The target is a heavy-metal-binding family protein from Lactobacillaceae.

Target sequence: MFITTEGINVGHTIKGVVEATTSLMLASEDIDKFNLFDQLFEEAKEKLEKKAELLDGNGIIGLKYNTEIAQVSVAPKFLVVHAYGTVVKTD

Starting nanobody, numbered sequentially rather than by an antibody scheme: QLQLVESGGGLVQAGGSLRLSCTASGSTKGMGWFRQGPGKEREFVAVIFIKLGSIYYVDSVKGRFTISRDNAKNTLYLQMNSLKSEDTAVYYCAAQGRPELMKAYWGKGTRVTVSS

A model of the two together, with the target as the first chain:
């Protein structure tokens, strides 16, 4: 399955929009968040790919990420990644 | 609901060792140990994130404590070596469960007392 942050210039059918949210507990503010965010980006992308397959797509275009640190209760906080894109089927 | 059960606490002489265990009732994305000493706030000790296997420790326990996990048993371990009186605390297991919930689950804690 191909994935891009841009559009494509080949013939295709739009199959729908897909979204995914992933999170990890932030056990300490001193933890190296870069590796944790990398894991969250990968997990989010995997979820989008599975949803795209269910829509009979072979690609995702216009991929976007959003990140946040969320506090749902007193502790711990959570690292959060939201991802979304448009599922396509190329000709 | 994710349930966490700790064990392995006790009384030990300074310089000694203990191994803590925490068994989760279901699948987790991450598991960790926290502790609360007398008159202190609960503090982070160690965490393992399951997918990448990333491990982090608070500086005061690096080289002395080792976190590990038996994935088949959903069991987290904390091997505590070279124990100091400053390690005296109630040790709590915490975990993030599956599916994606922004919620941490906590065990009841297990007491560790290090005598000088």
């Amino acid at each position: 399955m191909f994935i891009t942050t841009e559009g494509i210039n080949v013939g295709h059918t739009i199959k729908g929009v897909v979204e995914a949210t992933t999170s990890l507990m932030l056990a300490s503010e001193d933890i190296d968040k870069f590796n944790l965010f990398d894991q969250l980006f990968e997990e989010a992308k995997e979820k989008l790919e599975k949803k795209a397959e269910l829509l009979d797509g072979n690609g995702i275009i216009g991929l976007k990420y959003n990140t946040e640190i969320a506090q749902v209760s007193v502790a711990p906080k959570f690292l959060v990644v939201h991802a979304y894109g448009t599922v396509v089927k190329t000709d | 609901q994710l349930q966490l059960v700790e064990s392995g606490g006790g009384l030990v002489q300074a310089g000694g060792s203990l191994r803590l265990s925490c068994t989760a009732s279901g699948s987790t994305k991450g598991m960790g140990w926290f502790r609360q000493g007398p008159g202190k706030e609960r503090e982070f000790v160690a965490v393992i994130f399951i997918k990448l296997g990333s491990i982090y420790y608070v500086d005061s326990v690096k080289g002395r404590f080792t976190i590990s996990r038996d994935n088949a048993k959903n069991t987290l371990y904390l091997q505590m070596n070279s124990l100091k009186s400053e390690d005296t605390a109630v040790y709590y297991c915490a975990a993030q469960g599956r599916p994606e919930l922004m919620k941490a689950y906590w065990g009841k804690g297990t007491r560790v007392t290090v005598s000088s």

All structures and binding outcomes here are computational estimates, and none has been measured.

Step 1. The binder's F49, at the start of CDR2, rests against the target's L24, M25 and L36. What does the substitution F49L do?

Prediction: The variant is expected to be a weaker binder than the starting design. It cannot be placed reliably on the target, so its new contacts are unknown. Leucine is still hydrophobic, but it probably covers less of this nonpolar patch than a broad aromatic ring does. F49 stays.

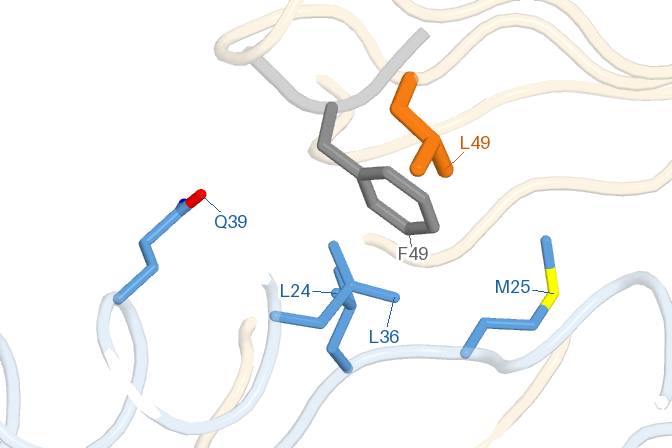
F49L beside target residues L24, M25, L36 and Q39, with the old side chain in gray, the new one in orange and the target's residues in blue. Here and below, any dashes link polar atoms that lie close in one sampled model; the text counts only contacts that most of the models share.

Step 2. In the binder's CDR3, E100 hydrogen-bonds to target S23 and forms a salt bridge with target K47, but lies near the target's negatively charged E43. What follows when E100K reverses its charge?

Prediction: The substitution is predicted to be tolerated, with no real gain, and E100 is retained. The lysine finds no lasting partner, and binder K51 stops packing against target E43. Relief from repulsion may roughly offset the lost bonds.

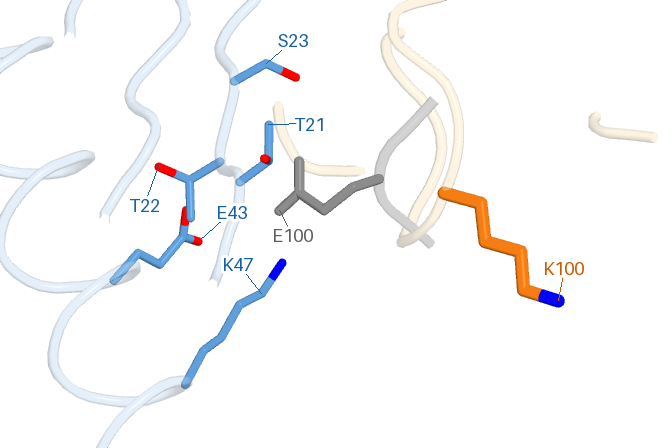
E100K with target residues S23, E43 and K47.

Step 3. M102, also in CDR3, touches the target's S23, V72 and F78. How does M102L fare?

Prediction: M102L is predicted to boost binding and is carried forward in the best design so far. Leucine keeps target V72 and F78 and trades S23 for V80, while binder K51 loses its packing against target Q39 and E43. A branched, less flexible side chain probably fits this hydrophobic cluster more snugly.

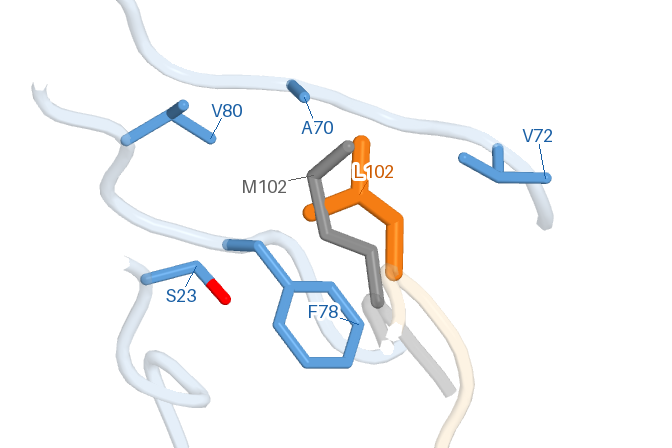
M102L with target residues S23, V72, F78 and V80.

Step 4. Just past CDR2, the binder's Y56 now lies against target I31 and hydrogen-bonds to target N35. What is the effect of Y56L?

Prediction: This variant is predicted to bind far worse than the best design so far and is set aside. No dependable bound arrangement emerges. Leucine has neither the ring nor the hydroxyl, so it may compromise the packing and the hydrogen bond together.

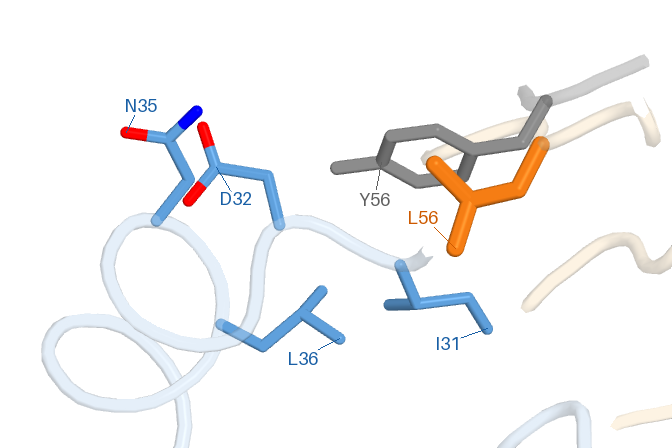
Y56L with target residues I31, D32, N35 and L36.

Step 5. K29 in the binder's CDR1 hydrogen-bonds to the target's S23 backbone, packs against its L24 and forms a salt bridge with its E43. What happens with K29R?

Prediction: Binding is expected to stay about the same, and K29 remains. Arginine reproduces these interactions, probably because it too is long and positively charged. Changes elsewhere, including a salt bridge from binder K51 to target E43, bring no net benefit.

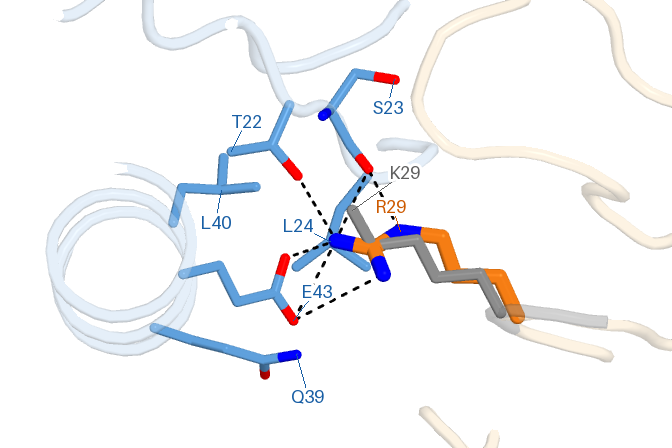
K29R with target residues S23, L24 and E43.

Step 6. From CDR3, Q96 hydrogen-bonds to the target's backbone at S23 and M25 and to the S23 side chain, and touches target L24 and F78. What does Q96L do?

Prediction: Q96L is predicted to be severely damaging and is not kept. The binder's position on the target becomes uncertain. Leucine is close to glutamine in size, but its side chain cannot form hydrogen bonds, which suggests that the amide anchors the binder to this target strand.

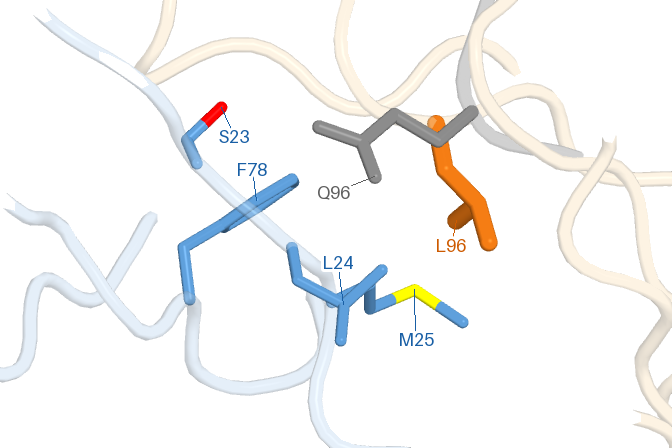
Q96L with target residues S23, L24, M25 and F78.

Step 7. The binder's S54, in CDR2, makes a hydrogen bond to target Q39. How does S54G compare?

Prediction: A much weaker binder is expected, so serine stays. The complex is too uncertain for contacts to be read. Glycine removes the hydroxyl and gives the backbone more freedom, so a lost bond, a looser loop or both could be responsible.

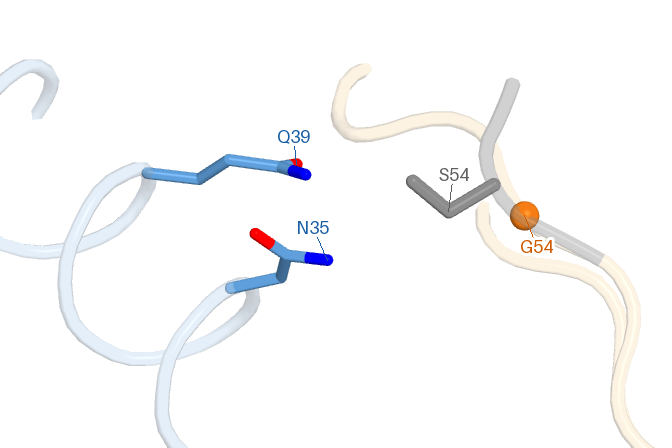
S54G with target residues N35 and Q39.

Step 8. Binder K29 combines polar bonds to target S23 and E43 with packing against target L24. What comes of K29V?

Prediction: Valine is predicted to be tolerated, leaving the best design so far unchanged. It keeps only the L24 contact, while binder P99 gains packing against target T22 and a backbone hydrogen bond with target S23. The salt bridge therefore seems dispensable, at least when the packing survives and P99 can compensate.

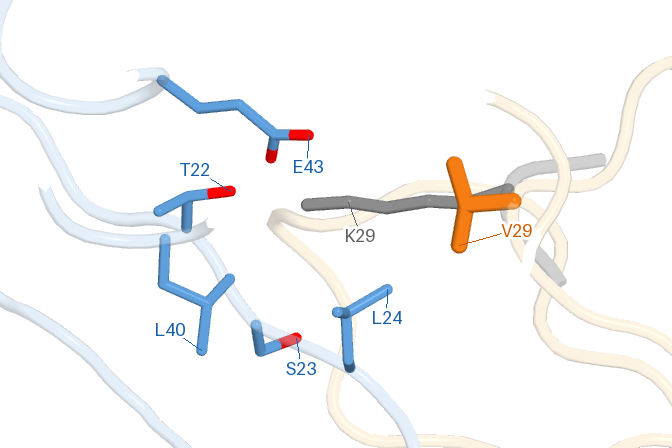
K29V with target residues T22, S23, L24 and E43.

Step 9. Threonine is shaped like valine, with a hydroxyl replacing a methyl group. What if K29T places it where the binder's lysine meets target S23, L24 and E43?

Prediction: K29T is predicted to diminish binding and is dropped. Threonine only grazes target L24 and makes none of lysine's polar bonds, although binder P99 gains a hydrogen bond to target S23. The contrast with valine suggests that firm nonpolar contact with L24 matters here.

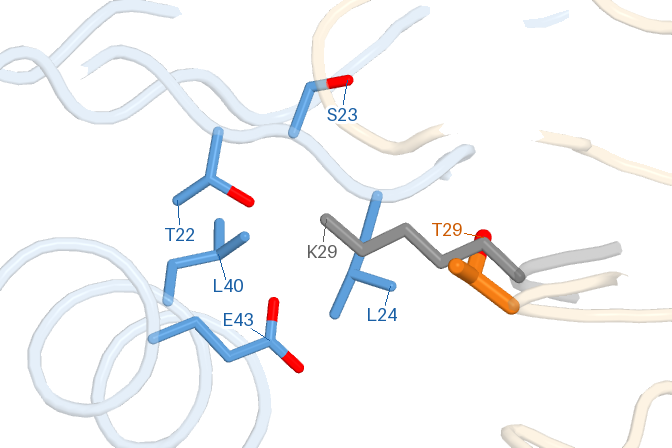
K29T with target residues S23, L24 and E43.

Step 10. In the best design so far, E100 still pairs with target K47 and sits near the like charge of target E43. What does E100P do?

Prediction: The proline variant is predicted to bind far worse, and E100 stays. It yields no trustworthy model of the complex. Since lysine gives up the same salt bridge at little predicted cost, the likelier cause is proline's constrained backbone, which may distort CDR3.

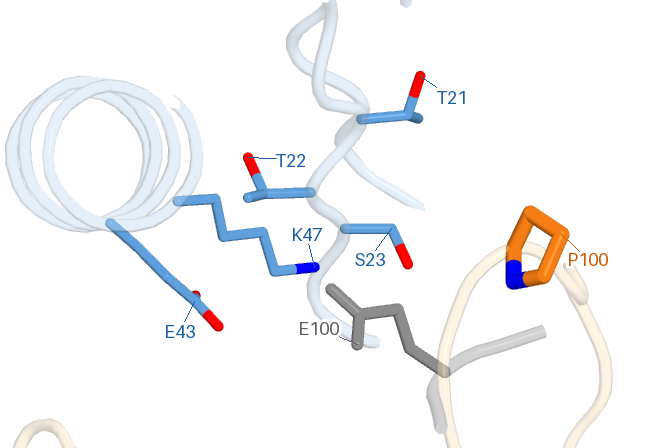
E100P, laid onto the earlier design's pose, with target residues S23, E43 and K47.

Step 11. Binder Y56 touches target I31 and hydrogen-bonds to target N35. What happens when Y56F removes only its hydroxyl?

Prediction: Y56F is expected to give a weaker binder and is not adopted. The ring still meets target I31 and also reaches L36, but the bond to N35 is gone. The loss is smaller than with leucine, suggesting that ring and hydroxyl each contribute.

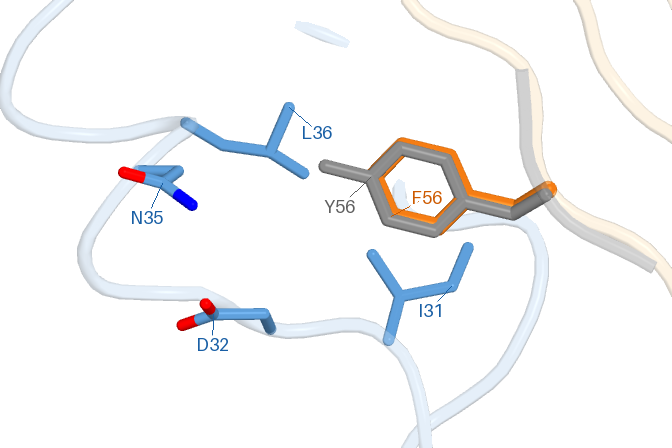
Y56F with target residues I31, N35 and L36.

Step 12. The ring of binder F49 currently lies against target L24 and L36. How does the design respond to F49V?

Prediction: Valine is predicted to diminish binding sharply and is rejected. The variant has no well-defined placement on the target. Valine is even shorter than the leucine of step 1 and probably cannot span the gap between these target leucines.

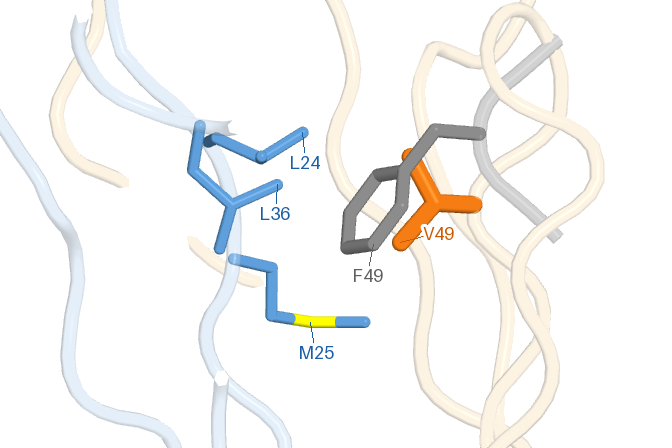
F49V with target residues L24, M25 and L36.

Step 13. Glutamine is fairly long and polar, but uncharged. What does K29Q do where the binder's lysine engages target S23, L24 and E43?

Prediction: The substitution is predicted to be damaging, so lysine remains. Glutamine merely brushes target L24 and E43, and new contacts between binder P99 and target S23 do not appear to make up for it. As with threonine, poorer packing against L24 is a plausible cause.

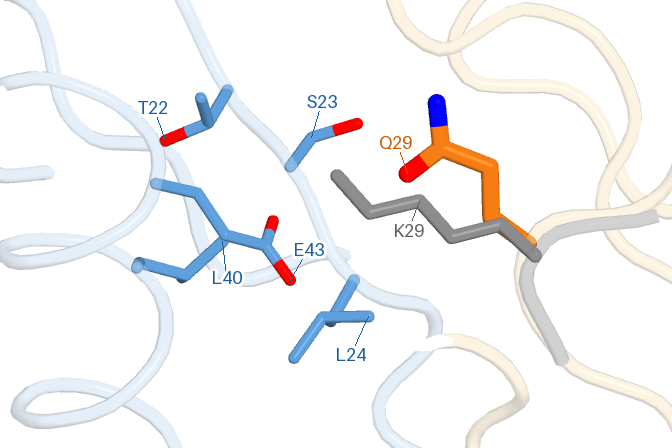
K29Q with target residues S23, L24 and E43.

Step 14. G30, in the binder's CDR1, makes only faint contact with target M25. What is the result of G30D?

Prediction: This design is predicted to bind worse, and glycine is retained. Aspartate gains a hydrogen bond to the target's M25 backbone, and binder P99 and W106 pick up target S23 and P76 respectively, while binder L102 loses target V72. These contacts do not clearly explain the result. Burying a charge or losing glycine's flexibility may cost more than the new bonds return.

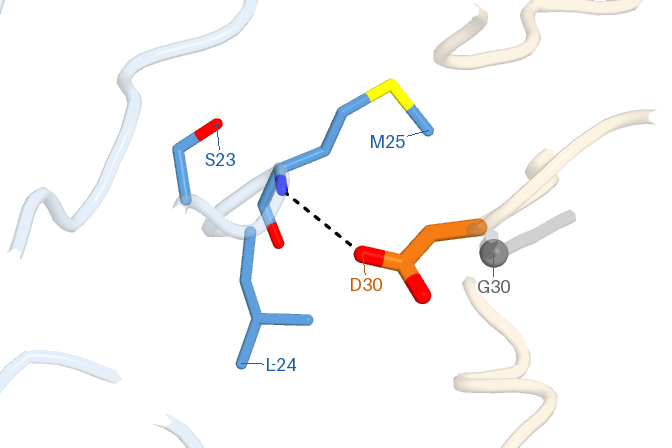
G30D with target residues S23, L24 and M25.

Step 15. Besides bonding to target S23 and M25, binder Q96 touches the target's hydrophobic L24 and F78. How does Q96F fare?

Prediction: Q96F is expected to produce a far weaker binder and is discarded. Its contacts cannot be assigned with confidence. A ring might suit the hydrophobic neighbors, but it cannot replace the amide's hydrogen bonds and may crowd the strand.

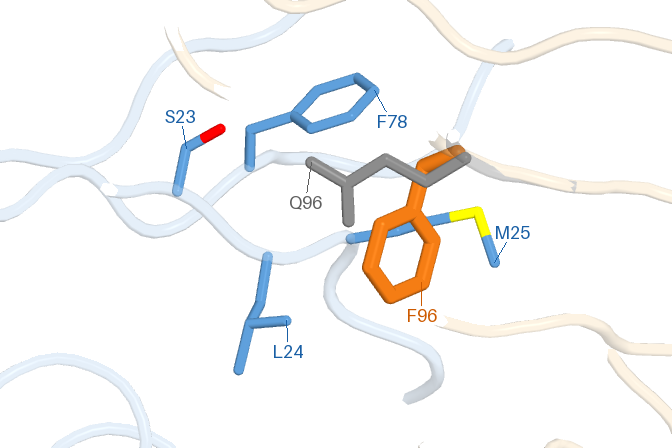
Q96F with target residues S23, L24, M25 and F78.

Step 16. Isoleucine is hydrophobic and branches next to the backbone. What if F49I puts it in place of the binder ring that meets target L24 and L36?

Prediction: F49I is predicted to be highly damaging and is not carried forward. Again, no reliable binding geometry is found. With leucine, valine and isoleucine all falling short, the site seems to need the reach and flat face of a ring.

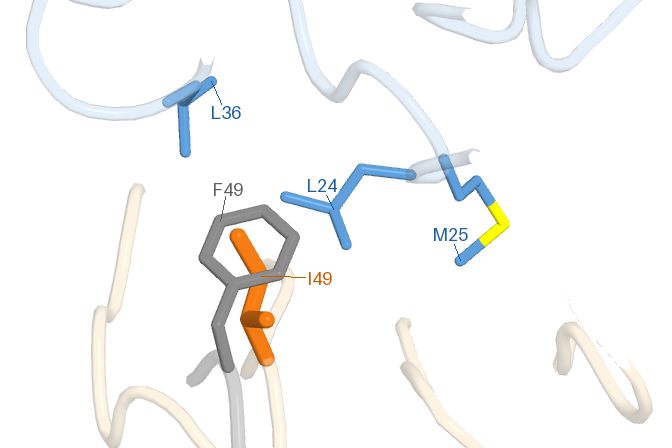
F49I with target residues L24, M25 and L36.

Step 17. Tyrosine carries a hydroxyl that can donate and accept hydrogen bonds. What does Q96Y do where the binder's glutamine bonds to target S23 and M25?

Prediction: The variant is predicted to bind much worse, so Q96 stays. How it would sit on the target is unresolved. A hydroxyl at the end of a bulky ring is probably misplaced for these bonds, and all three replacements point to a need for glutamine's particular geometry.

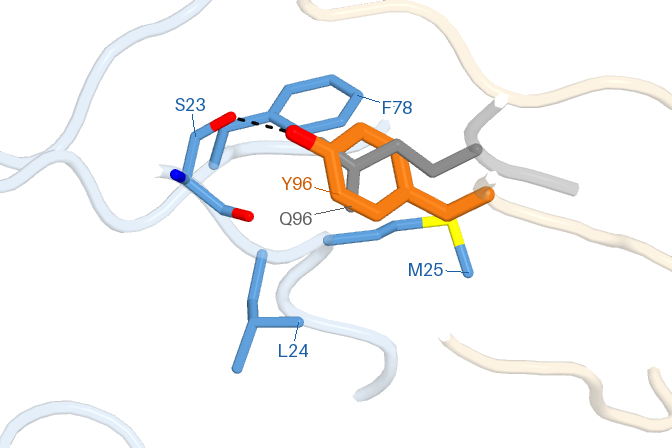
Q96Y with target residues S23, L24, M25 and F78.

Step 18. Binder F49 meets target L24 and L36 through nonpolar packing alone. What happens with F49Y?

Prediction: F49Y is predicted to be advantageous, making M102L+F49Y the best design so far. Tyrosine packs against target L24, M25, I31 and L36 and hydrogen-bonds to the target backbone at M25 and A27. Elsewhere, binder K51 gains packing with target E43 and binder S54 bonds to target N35, while binder L102 loses target V80. The likely benefit is that the ring is preserved while the hydroxyl satisfies backbone groups beside the hydrophobic patch.

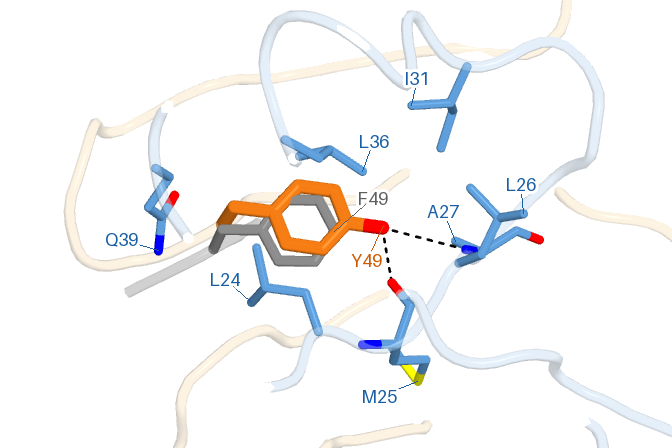
F49Y with target residues L24, M25, A27, I31 and L36.

Step 19. L52, in the binder's CDR2, leans against target Q39. What does L52F do?

Prediction: The result is expected to be a stronger binder, and L52F is kept. Phenylalanine holds the contact with target Q39 and extends to E42, while binder S54 moves its hydrogen bond from target N35 to Q39. The wider ring probably covers more of the helix, where even polar side chains offer carbon atoms to pack against.

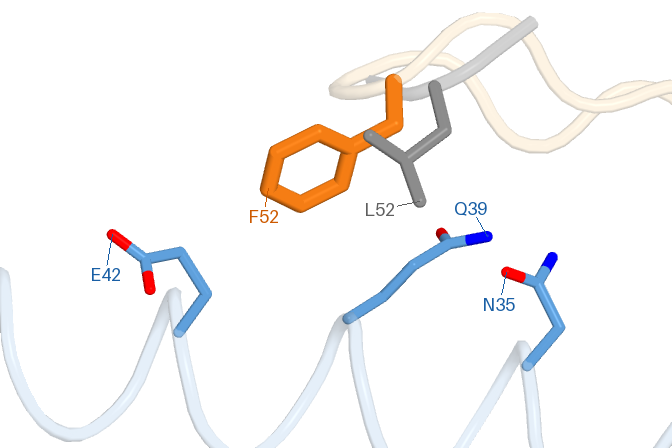
L52F with target residues N35, Q39 and E42.

The best design overall is F49Y+L52F+M102L. It is predicted to bind far better than the starting nanobody, and its interface is modelled with moderate confidence.

Final sequence: QLQLVESGGGLVQAGGSLRLSCTASGSTKGMGWFRQGPGKEREFVAVIYIKFGSIYYVDSVKGRFTISRDNAKNTLYLQMNSLKSEDTAVYYCAAQGRPELLKAYWGKGTRVTVSS

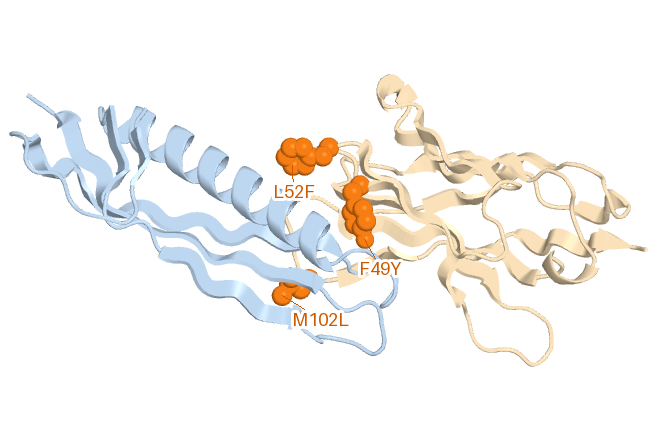
The whole final complex, with the target in pale blue, the binder in pale orange and the side chains changed by F49Y+L52F+M102L as orange spheres.

Against this target, the predictions favor a binder that combines hydrogen bonds to the backbone between target S23 and A27 with close hydrophobic packing. Glutamine at binder position 96 and tyrosine at 49 each supply both. Leucine at binder position 102 suits the target's V72, F78 and V80. The binder's framework residues F34, F44 and V47 surround target A27, though no substitution tests them.

Along the target's helix and the loop before it, the predictions favor binder F52 against target Q39 and E42, binder S54 bonded to target Q39, and binder Y56 linking target I31 and N35. Charge appears less decisive at the positions tested. Binder position 29 accepts lysine, arginine or valine, all of which pack against target L24, and position 100 accepts glutamate or lysine.

In the binder, the predictions argue against aliphatic side chains at 49, leucine or aromatic rings at 96, and losing the hydroxyl at 54 or 56. They also disfavor threonine or glutamine at 29, aspartate at 30 and proline at 100. The favored substitutions all keep the character of the existing side chain while reaching additional target residues.